Scientist: The target is a PRD domain-containing protein from Lactobacillus: MQITNLISGIISIIQFQYKLTLDTNSFNYSRFITHLRILLVRLLRNHPNPNQKLDPSLLSFMKIKYNKAYDTAERIATYLHSKMGWTLDSDDKFYLVLHIFRVTSRQEK

The starting nanobody, numbered sequentially along its chain, is: QVQLQESGGGLVQPGGSLRLSCAASGSIDDFLFEGWYRQPPGKQREWVATIFIDGPTAYADSVKGRFAISRDNAKNTVYLQMNDLKPEDTAVYYCNALDFPGESWGQGTQVTVSS

Co-folded model of the target and the binder:
């Protein structure tokens, strides 16, 4: 399945960037996969982001404060563009950065 | 399903203070962020402040130094302390939170700053 393959690629990027293995049995992993599936299905259907449009200064804050998650999200954006021709907008990227941060911050301990 | 309830709005004179509260109920663990937006009369909804899962805060330029967002995890409540209020702060204030299945919004609380 195309979505399943994309998720596998995204997980590989995260694990490589953070030098960790995500616990596939954890609640945080399951929640992250669910959010990824929602994002990818929406992108496949070319539906708009349903969340509130974000202030540009918030995105700038995220790049600085969550720089590793931001860099990882940029690599994922490149991967998705390479595989599907998709371009993640700023709001989708912001969403992805926070999900990466949550799923990895509980794994780095 | 998360439910959000704002309170603390009202009528206040310029230079005054109010504290808004946003109480969360339901499954509220581990929000990615919680925040405040406002909709001034006849204008589009605009971002005010955000508090992130690990505690960092961000503010719109128009409220920096006057407003402070904070969270009390024991009460599952986010606060917006609003000081040195100005007539242009008049708006319906909404809290929001992001987690599964997405963004949740409160019903809004009216803040009116008038002589």
């Amino acid at each position: 399945m195309q979505i399943t393959n994309l998720i596998s690629g995204i997980i590989s990027i995260i694990q490589f960037q953070y030098k960790l293995t995500l616990d596939t049995n954890s609640f945080n992993y399951s929640r992250f996969i669910t959010h990824l599936r929602i994002l990818l299905v929406r992108l496949l259907r070319n539906h708009p982001n349903p969340n509130q449009k974000l202030d540009p200064s918030l995105l700038s804050f995220m790049k600085i404060k969550y720089n590793k998650a931001y860099d990882t999200a940029e690599r994922i954006a490149t991967y998705l563009h390479s595989k599907m021709g998709w371009t993640l907008d700023s709001d989708d990227k912001f969403y992805l950065v926070l999900h990466i941060f949550r799923v990895t911050s509980r794994q780095e301990k | 399903q998360v439910q959000l309830q704002e309170s603390g709005g009202g009528l206040v004179q310029p230079g005054g203070s109010l504290r808004l509260s946003c109480a969360a109920s339901g499954s509220i663990d581990d929000f990615l962020f919680e925040g405040w937006y406002r909709q001034p009369p006849g204008k589009q909804r605009e971002w005010v402040a955000t508090i992130f899962i690990d505690g960092p805060t961000a503010y719109a330029d128009s409220v920096k130094g006057r407003f402070a967002i904070s969270r009390d995890n024991a009460k599952n409540t986010v606060y917006l302390q609003m000081n040195d209020l100005k007539p242009e702060d008049t708006a319906v204030y909404y809290c929001n939170a992001l987690d599964f299945p997405g963004e949740s919004w409160g019903q809004g609380t009216q803040v009116t700053v008038s002589s």

Colleague: Every structure and binding effect here is a computed prediction, not a measurement.

Scientist: The first candidate changes the binder's Phe52 to Trp and Phe100 to Tyr. Phe52 in CDR2 touches target Leu58, Phe61, Met62, Tyr66 and Leu98, and Phe100 in CDR3 touches target Thr34, His35 and Ile38. Would this disrupt binding?

Colleague: Yes, predicted binding is severely disrupted, and no reliable pose emerges. The larger Trp may crowd its hydrophobic site, but either mutation could be responsible.

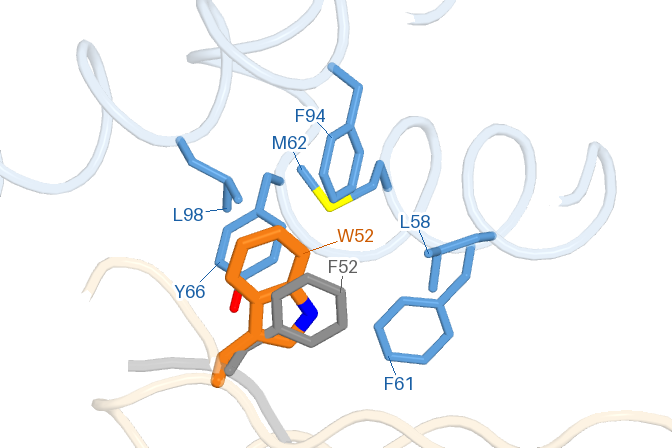
Phe52 to Trp on the parent's pose near target Leu58, Phe61, Met62, Tyr66 and Leu98, with the old side chain gray, the new one orange and target residues blue. Here and below, any dashes link polar atoms that lie close in one sampled model; the text goes by what most predictions agree on, which may be fewer bonds.

Scientist: Pro56 in CDR2 rests against target Phe61 and Lys65. Does Pro56 to Met undermine what the parent sequence, our best so far, does well?

Colleague: Yes, it is predicted to do worse. Met reaches the same two residues, so contacts don't explain the loss. Proline's rigidity may help shape the loop.

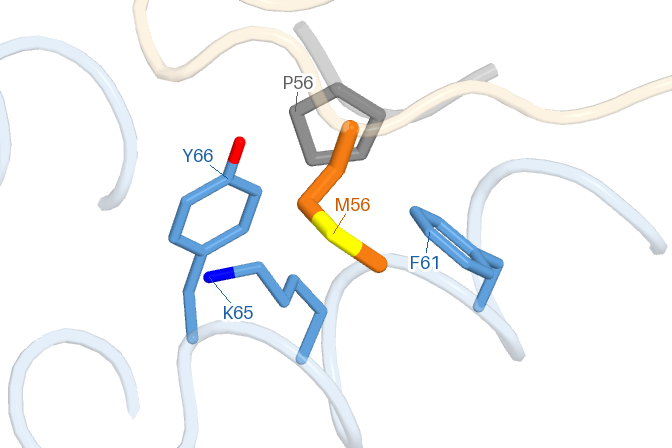
Pro56 to Met beside target Phe61, Lys65 and Tyr66.

Scientist: Asp30 in CDR1 forms salt bridges with target Arg31 and Arg106 and a backbone hydrogen bond to Arg102. Asp54 in CDR2 hydrogen-bonds to target Tyr66 and touches Phe101. Is binding preserved, improved or reduced after Asp30 to Trp with Asp54 to Val?

Colleague: Greatly reduced in the prediction, with no dependable pose. Neither hydrophobic side chain can replace those polar bonds, though their effects can't be separated.

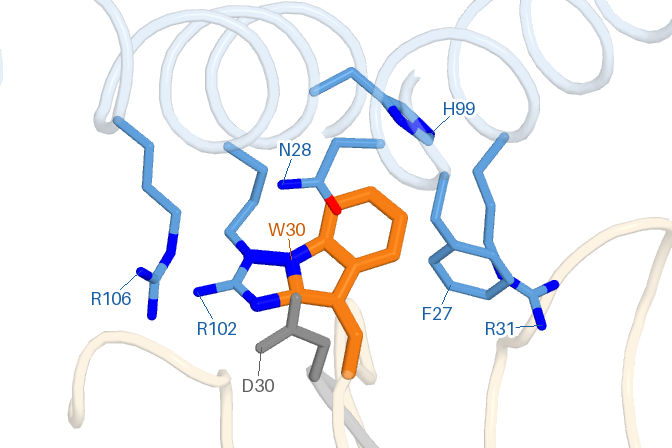
Asp30 to Trp near target Arg31, Arg102 and Arg106.

Scientist: Leu32 in CDR1 nestles against target Leu98, His99 and Arg102. Would Leu32 to Gln disrupt binding?

Colleague: Yes, the modelled loss is large, and the binder has no convincing placement. A polar amide probably sits poorly where leucine offers a nonpolar surface.

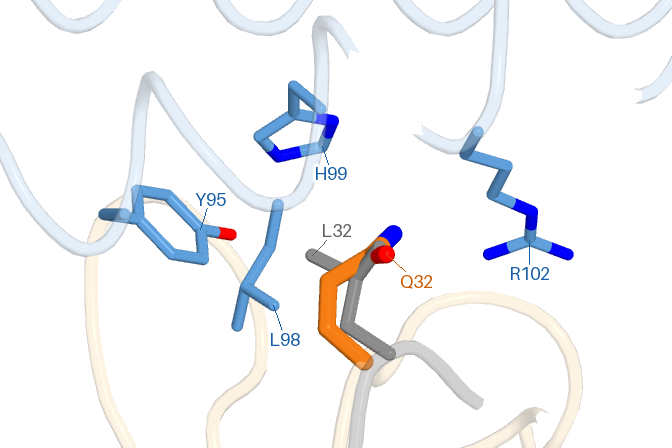
Leu32 to Gln near target Leu98, His99 and Arg102.

Scientist: Does Leu32 to Met, against those same residues, undermine the parent sequence?

Colleague: Yes, computed binding is weaker. Met keeps all three contacts, and binder Asp29 gains a backbone hydrogen bond to target Arg102. But binder Ile53 loses target Phe101 and Arg102, and binder Tyr37 loses target Gln52. Leucine's branched shape seems to matter as well as its hydrophobicity.

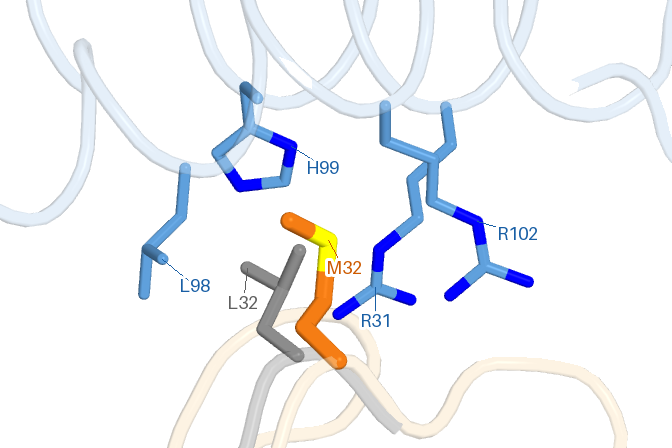
Leu32 to Met near target Arg31, Leu98, His99 and Arg102.

Scientist: Ile53 in CDR2 lies against target Phe101 and Arg102. What happens to binding with Ile53 to Phe?

Colleague: It is predicted to improve, so this becomes the parent sequence. Phe keeps both partners, and its flat ring may suit an aromatic and an arginine better. Binder Asp30 also packs against target Arg31, and binder Glu103 gains a hydrogen bond to target Tyr95.

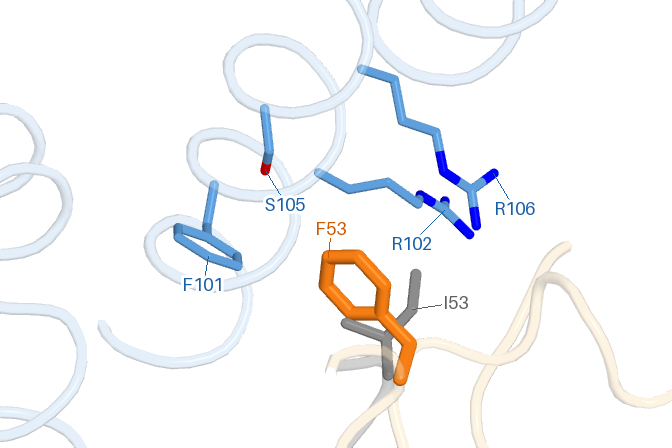
Ile53 to Phe near target Phe101, Arg102 and Arg106.

Scientist: Would Phe52 to Ser with Asp54 to Pro disrupt binding? The ring fills the hydrophobic patch around target Met62, and the Asp bonds to target Tyr66.

Colleague: Yes, the prediction is far worse, without a trustworthy pose. Ser is probably too small and polar for the patch, while Pro removes the bonding group and constrains the backbone. Either could account for it.

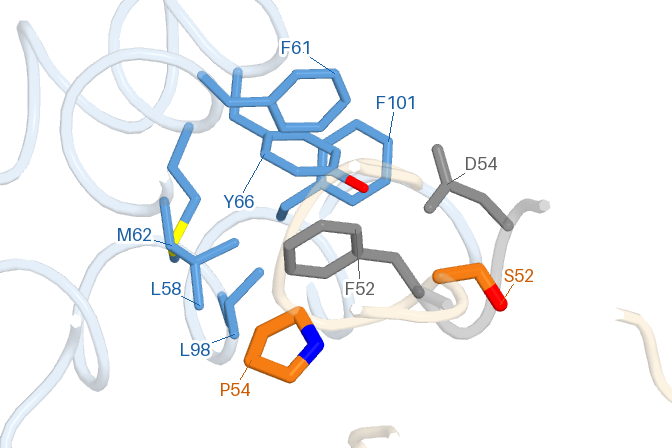
Phe52 to Ser and Asp54 to Pro on the parent's pose near target Leu58, Phe61, Met62, Tyr66 and Phe101.

Scientist: Asp29 in CDR1 only grazes target Arg106, and Ala58 in CDR2 touches target Phe61. Does Asp29 to Arg with Ala58 to Val undermine the parent sequence?

Colleague: No, the predictions say it builds on it, and both mutations carry forward. Arg29 lies against target Phe27, and Val58 reaches target Leu58 as well as Phe61. Binder Phe53 adds target Arg106, while Glu103 loses its bond to target Tyr95. Extra packing at either site could explain the gain.

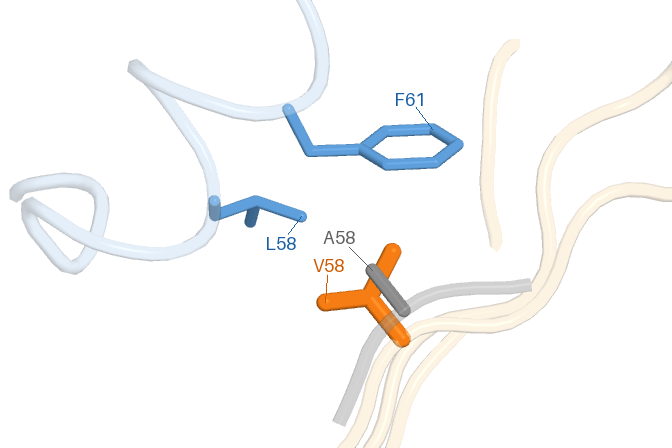
Ala58 to Val beside target Leu58 and Phe61.

Scientist: In CDR2, Thr50 touches target Leu58, and Asp54 still engages target Tyr66 and Phe101. How does binding fare after Thr50 to Ala with Asp54 to Ser?

Colleague: Predicted binding falls sharply. Ser keeps the hydrogen bond and the Phe101 contact but stops packing against Tyr66. Ala scarcely reaches target Leu58, which binder Val58 also loses. Shrinking both side chains probably loosens the fit.

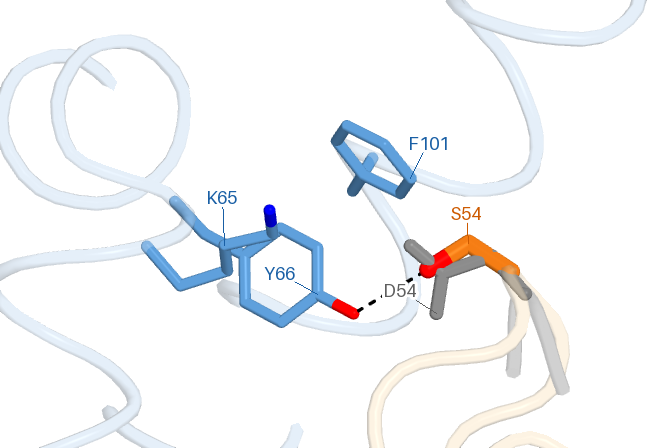
Asp54 to Ser near target Lys65, Tyr66 and Phe101.

Scientist: In CDR3, Phe100 now touches target Thr34, and Pro101 just brushes target Ile38. Would Phe100 to Ser with Pro101 to Tyr disrupt binding?

Colleague: No, modelled binding is enhanced, and both join the parent sequence. Ser100 contacts target Arg31 and Thr34 and hydrogen-bonds to the Arg31 backbone, while Tyr101 covers Thr34 and Ile38. Binder Glu103 regains its bond to target Tyr95, though Asp30 and Phe53 let go of target Arg106. The pair may work by moving the ring along and leaving room for a polar contact.

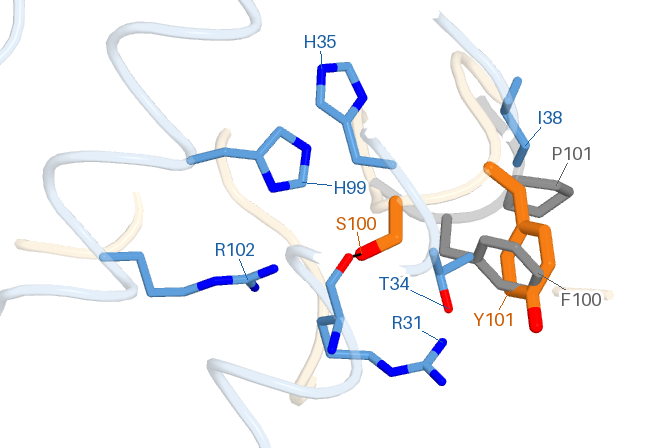
Phe100 to Ser and Pro101 to Tyr near target Arg31, Thr34, His35 and Ile38.

Scientist: Also in CDR3, the binder's Leu98 leans on target Tyr95, and Gly102 hardly meets target Asn51. Does Leu98 to Asn with Gly102 to Ser undermine the parent sequence?

Colleague: No, it keeps pace in the prediction, and the parent stays. Asn still touches Tyr95 and adds a hydrogen bond, while Ser remains marginal. Binder Phe33 and Phe52 pick up target Phe94, but Phe52 loses Met62, and binder Asp30 loses its salt bridge to target Arg102. The changes seem to balance.

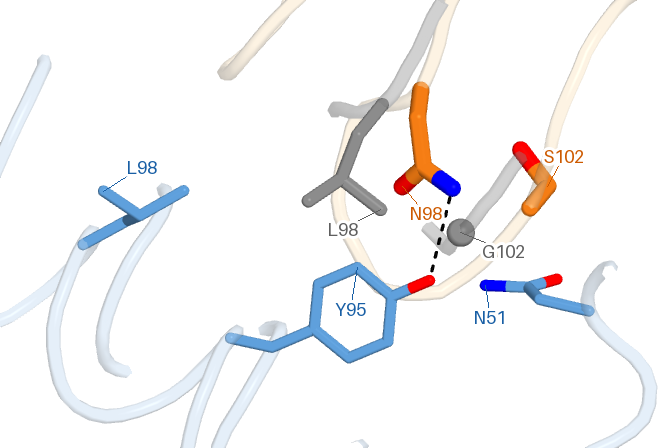
Leu98 to Asn and Gly102 to Ser near target Asn51, Tyr95 and Leu98.

Scientist: And Gly102 to Ser alone, near target Asn51: is binding preserved, improved or reduced?

Colleague: The computed result is reduced binding. Ser finds no stable partner. Binder Ser100 trades its bond to target Arg31 for one to His99, Arg29 leaves target Phe27, and Asp30 loses its bridge to target Arg102. Glycine may permit a favorable loop shape, and Asn98 may have offset its loss in the previous candidate.

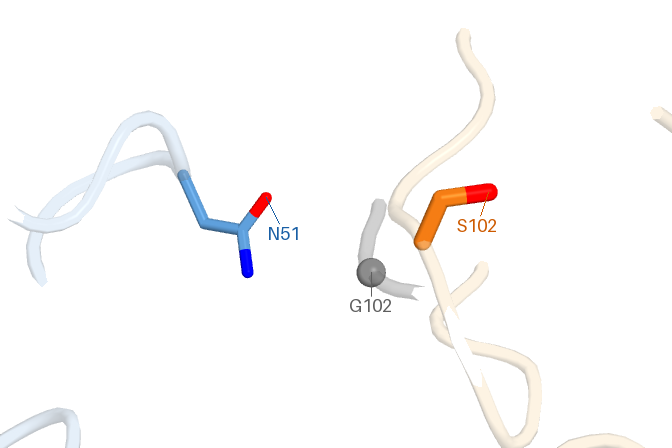
Gly102 to Ser near target Asn51.

Scientist: Would Phe52 to Leu with Ser100 to Glu disrupt binding? Phe52 spans the patch around target Met62, and Ser100 touches target Thr34 and bonds to the Arg31 backbone.

Colleague: No, predicted binding looks about the same, so the parent stays. Leu retains target Phe61, Met62 and Tyr66 but loses Leu58 and Leu98, and binder Tyr101 loses target Ile38. Glu100 forms a salt bridge with target Arg31, as does Asp30 in place of its bridge to Arg102. Charge pairing may compensate for thinner packing.

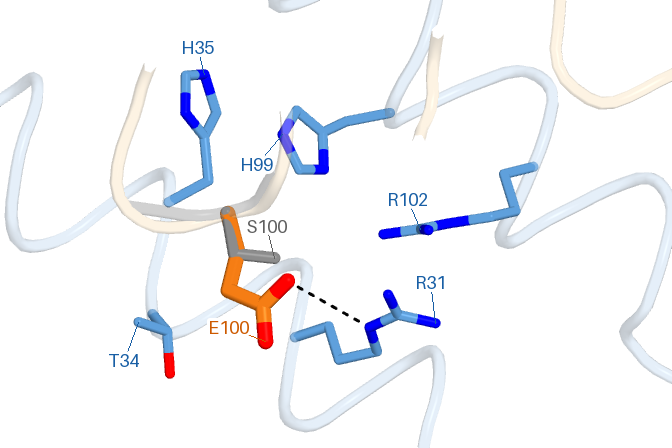
Ser100 to Glu near target Arg31, Thr34 and Arg102.

Scientist: Does Leu32 to Phe with Gly102 to Asp undermine the parent sequence? Leu32 meets target Leu98, His99 and Arg102, and Gly102 skims target Asn51.

Colleague: Yes, by a wide predicted margin. Phe keeps the same neighbors, and Asp makes no lasting contact. Binder Ser100 loses target Thr34 and its bond to Arg31, and Arg29 loses target Phe27. Both positions are sensitive on their own, so both mutations may contribute.

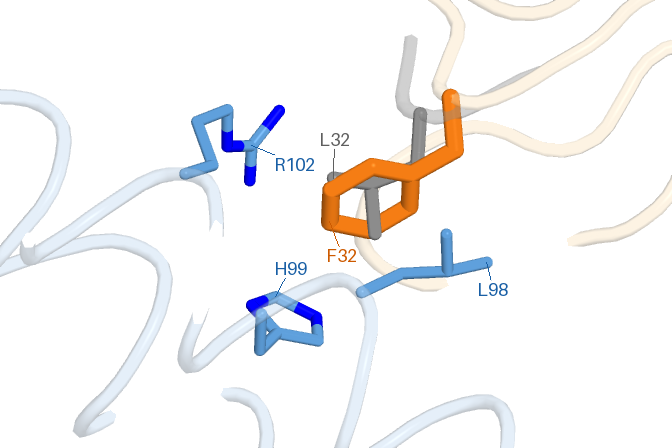
Leu32 to Phe beside target Leu98, His99 and Arg102.

Scientist: Asp30 now touches target Arg31 and holds Arg102 through a salt bridge and a backbone hydrogen bond. Tyr101 covers target Thr34 and Ile38. What follows from Asp30 to Glu with Tyr101 to Asn?

Colleague: Binding is expected to weaken. Glu keeps the backbone bond, shifts its bridge to target Arg31 and touches Phe27, while Asn barely reaches Thr34 and Ile38. Losing the ring's coverage is a plausible cause, though it isn't isolated.

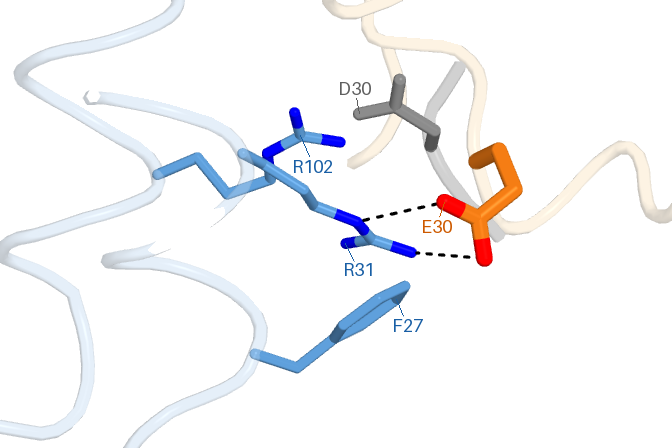
Asp30 to Glu near target Phe27, Arg31 and Arg102.

Scientist: Would Arg29 to Ile with Phe52 to Tyr disrupt binding? Arg29 rests on target Phe27, and Phe52 sits in the patch around target Met62.

Colleague: Yes, heavily in the prediction, which yields no credible pose. Tyr's hydroxyl may not fit the patch, and Ile cannot lie against a ring as arginine does. Either may be the cause.

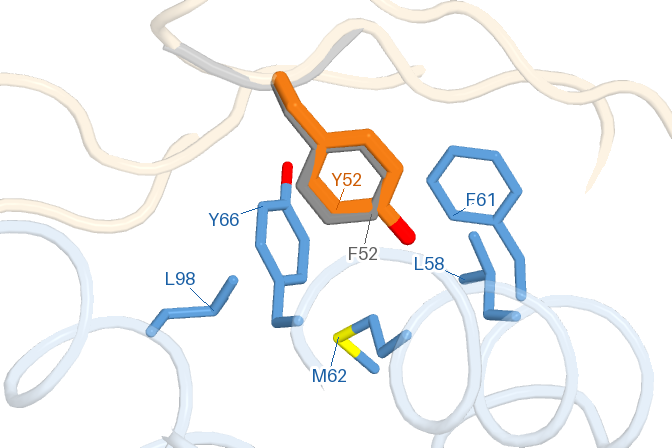
Phe52 to Tyr on the parent's pose near target Leu58, Phe61, Met62, Tyr66 and Leu98.

Scientist: Which design comes out best overall?

Colleague: The one carrying Asp29 to Arg, Ile53 to Phe, Ala58 to Val, Phe100 to Ser and Pro101 to Tyr. It is predicted to bind far better than the start, with a confidently modelled interface: QVQLQESGGGLVQPGGSLRLSCAASGSIRDFLFEGWYRQPPGKQREWVATIFFDGPTVYADSVKGRFAISRDNAKNTVYLQMNDLKPEDTAVYYCNALDSYGESWGQGTQVTVSS

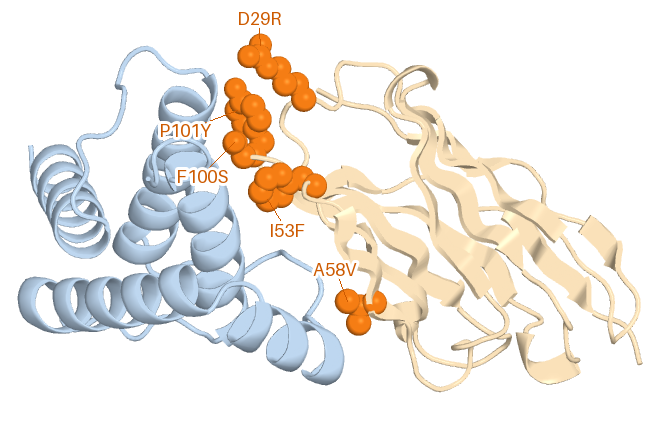
The final complex, with the target pale blue, the binder pale orange and side chains that differ from the start as orange spheres.

Scientist: So what does this target want from a binder?

Colleague: The predictions favor close hydrophobic packing on its helices. That means binder Phe52 in the patch around target Met62, supported by Thr50, Pro56 and Val58, with Leu32 against target Leu98 and His99, and Phe53 against target Phe101 and Arg102. Binder Tyr101 covers target Thr34 and Ile38, and Arg29 meets target Phe27.

Around that core, they favor an acid at binder position 30 facing the target's arginines, Asp54 bonded to target Tyr66, and a polar residue at 100 beside target Arg31. Binder Glu103 and the framework's Tyr37, Arg45 and Trp105 hold target Gln52, though no candidate varies them.

They argue against replacing binder Leu32 or Pro56, or changing Gly102 alone. Larger or more polar residues at 52 and substitutions at 54 also look unfavorable, although that evidence comes entirely from paired mutations.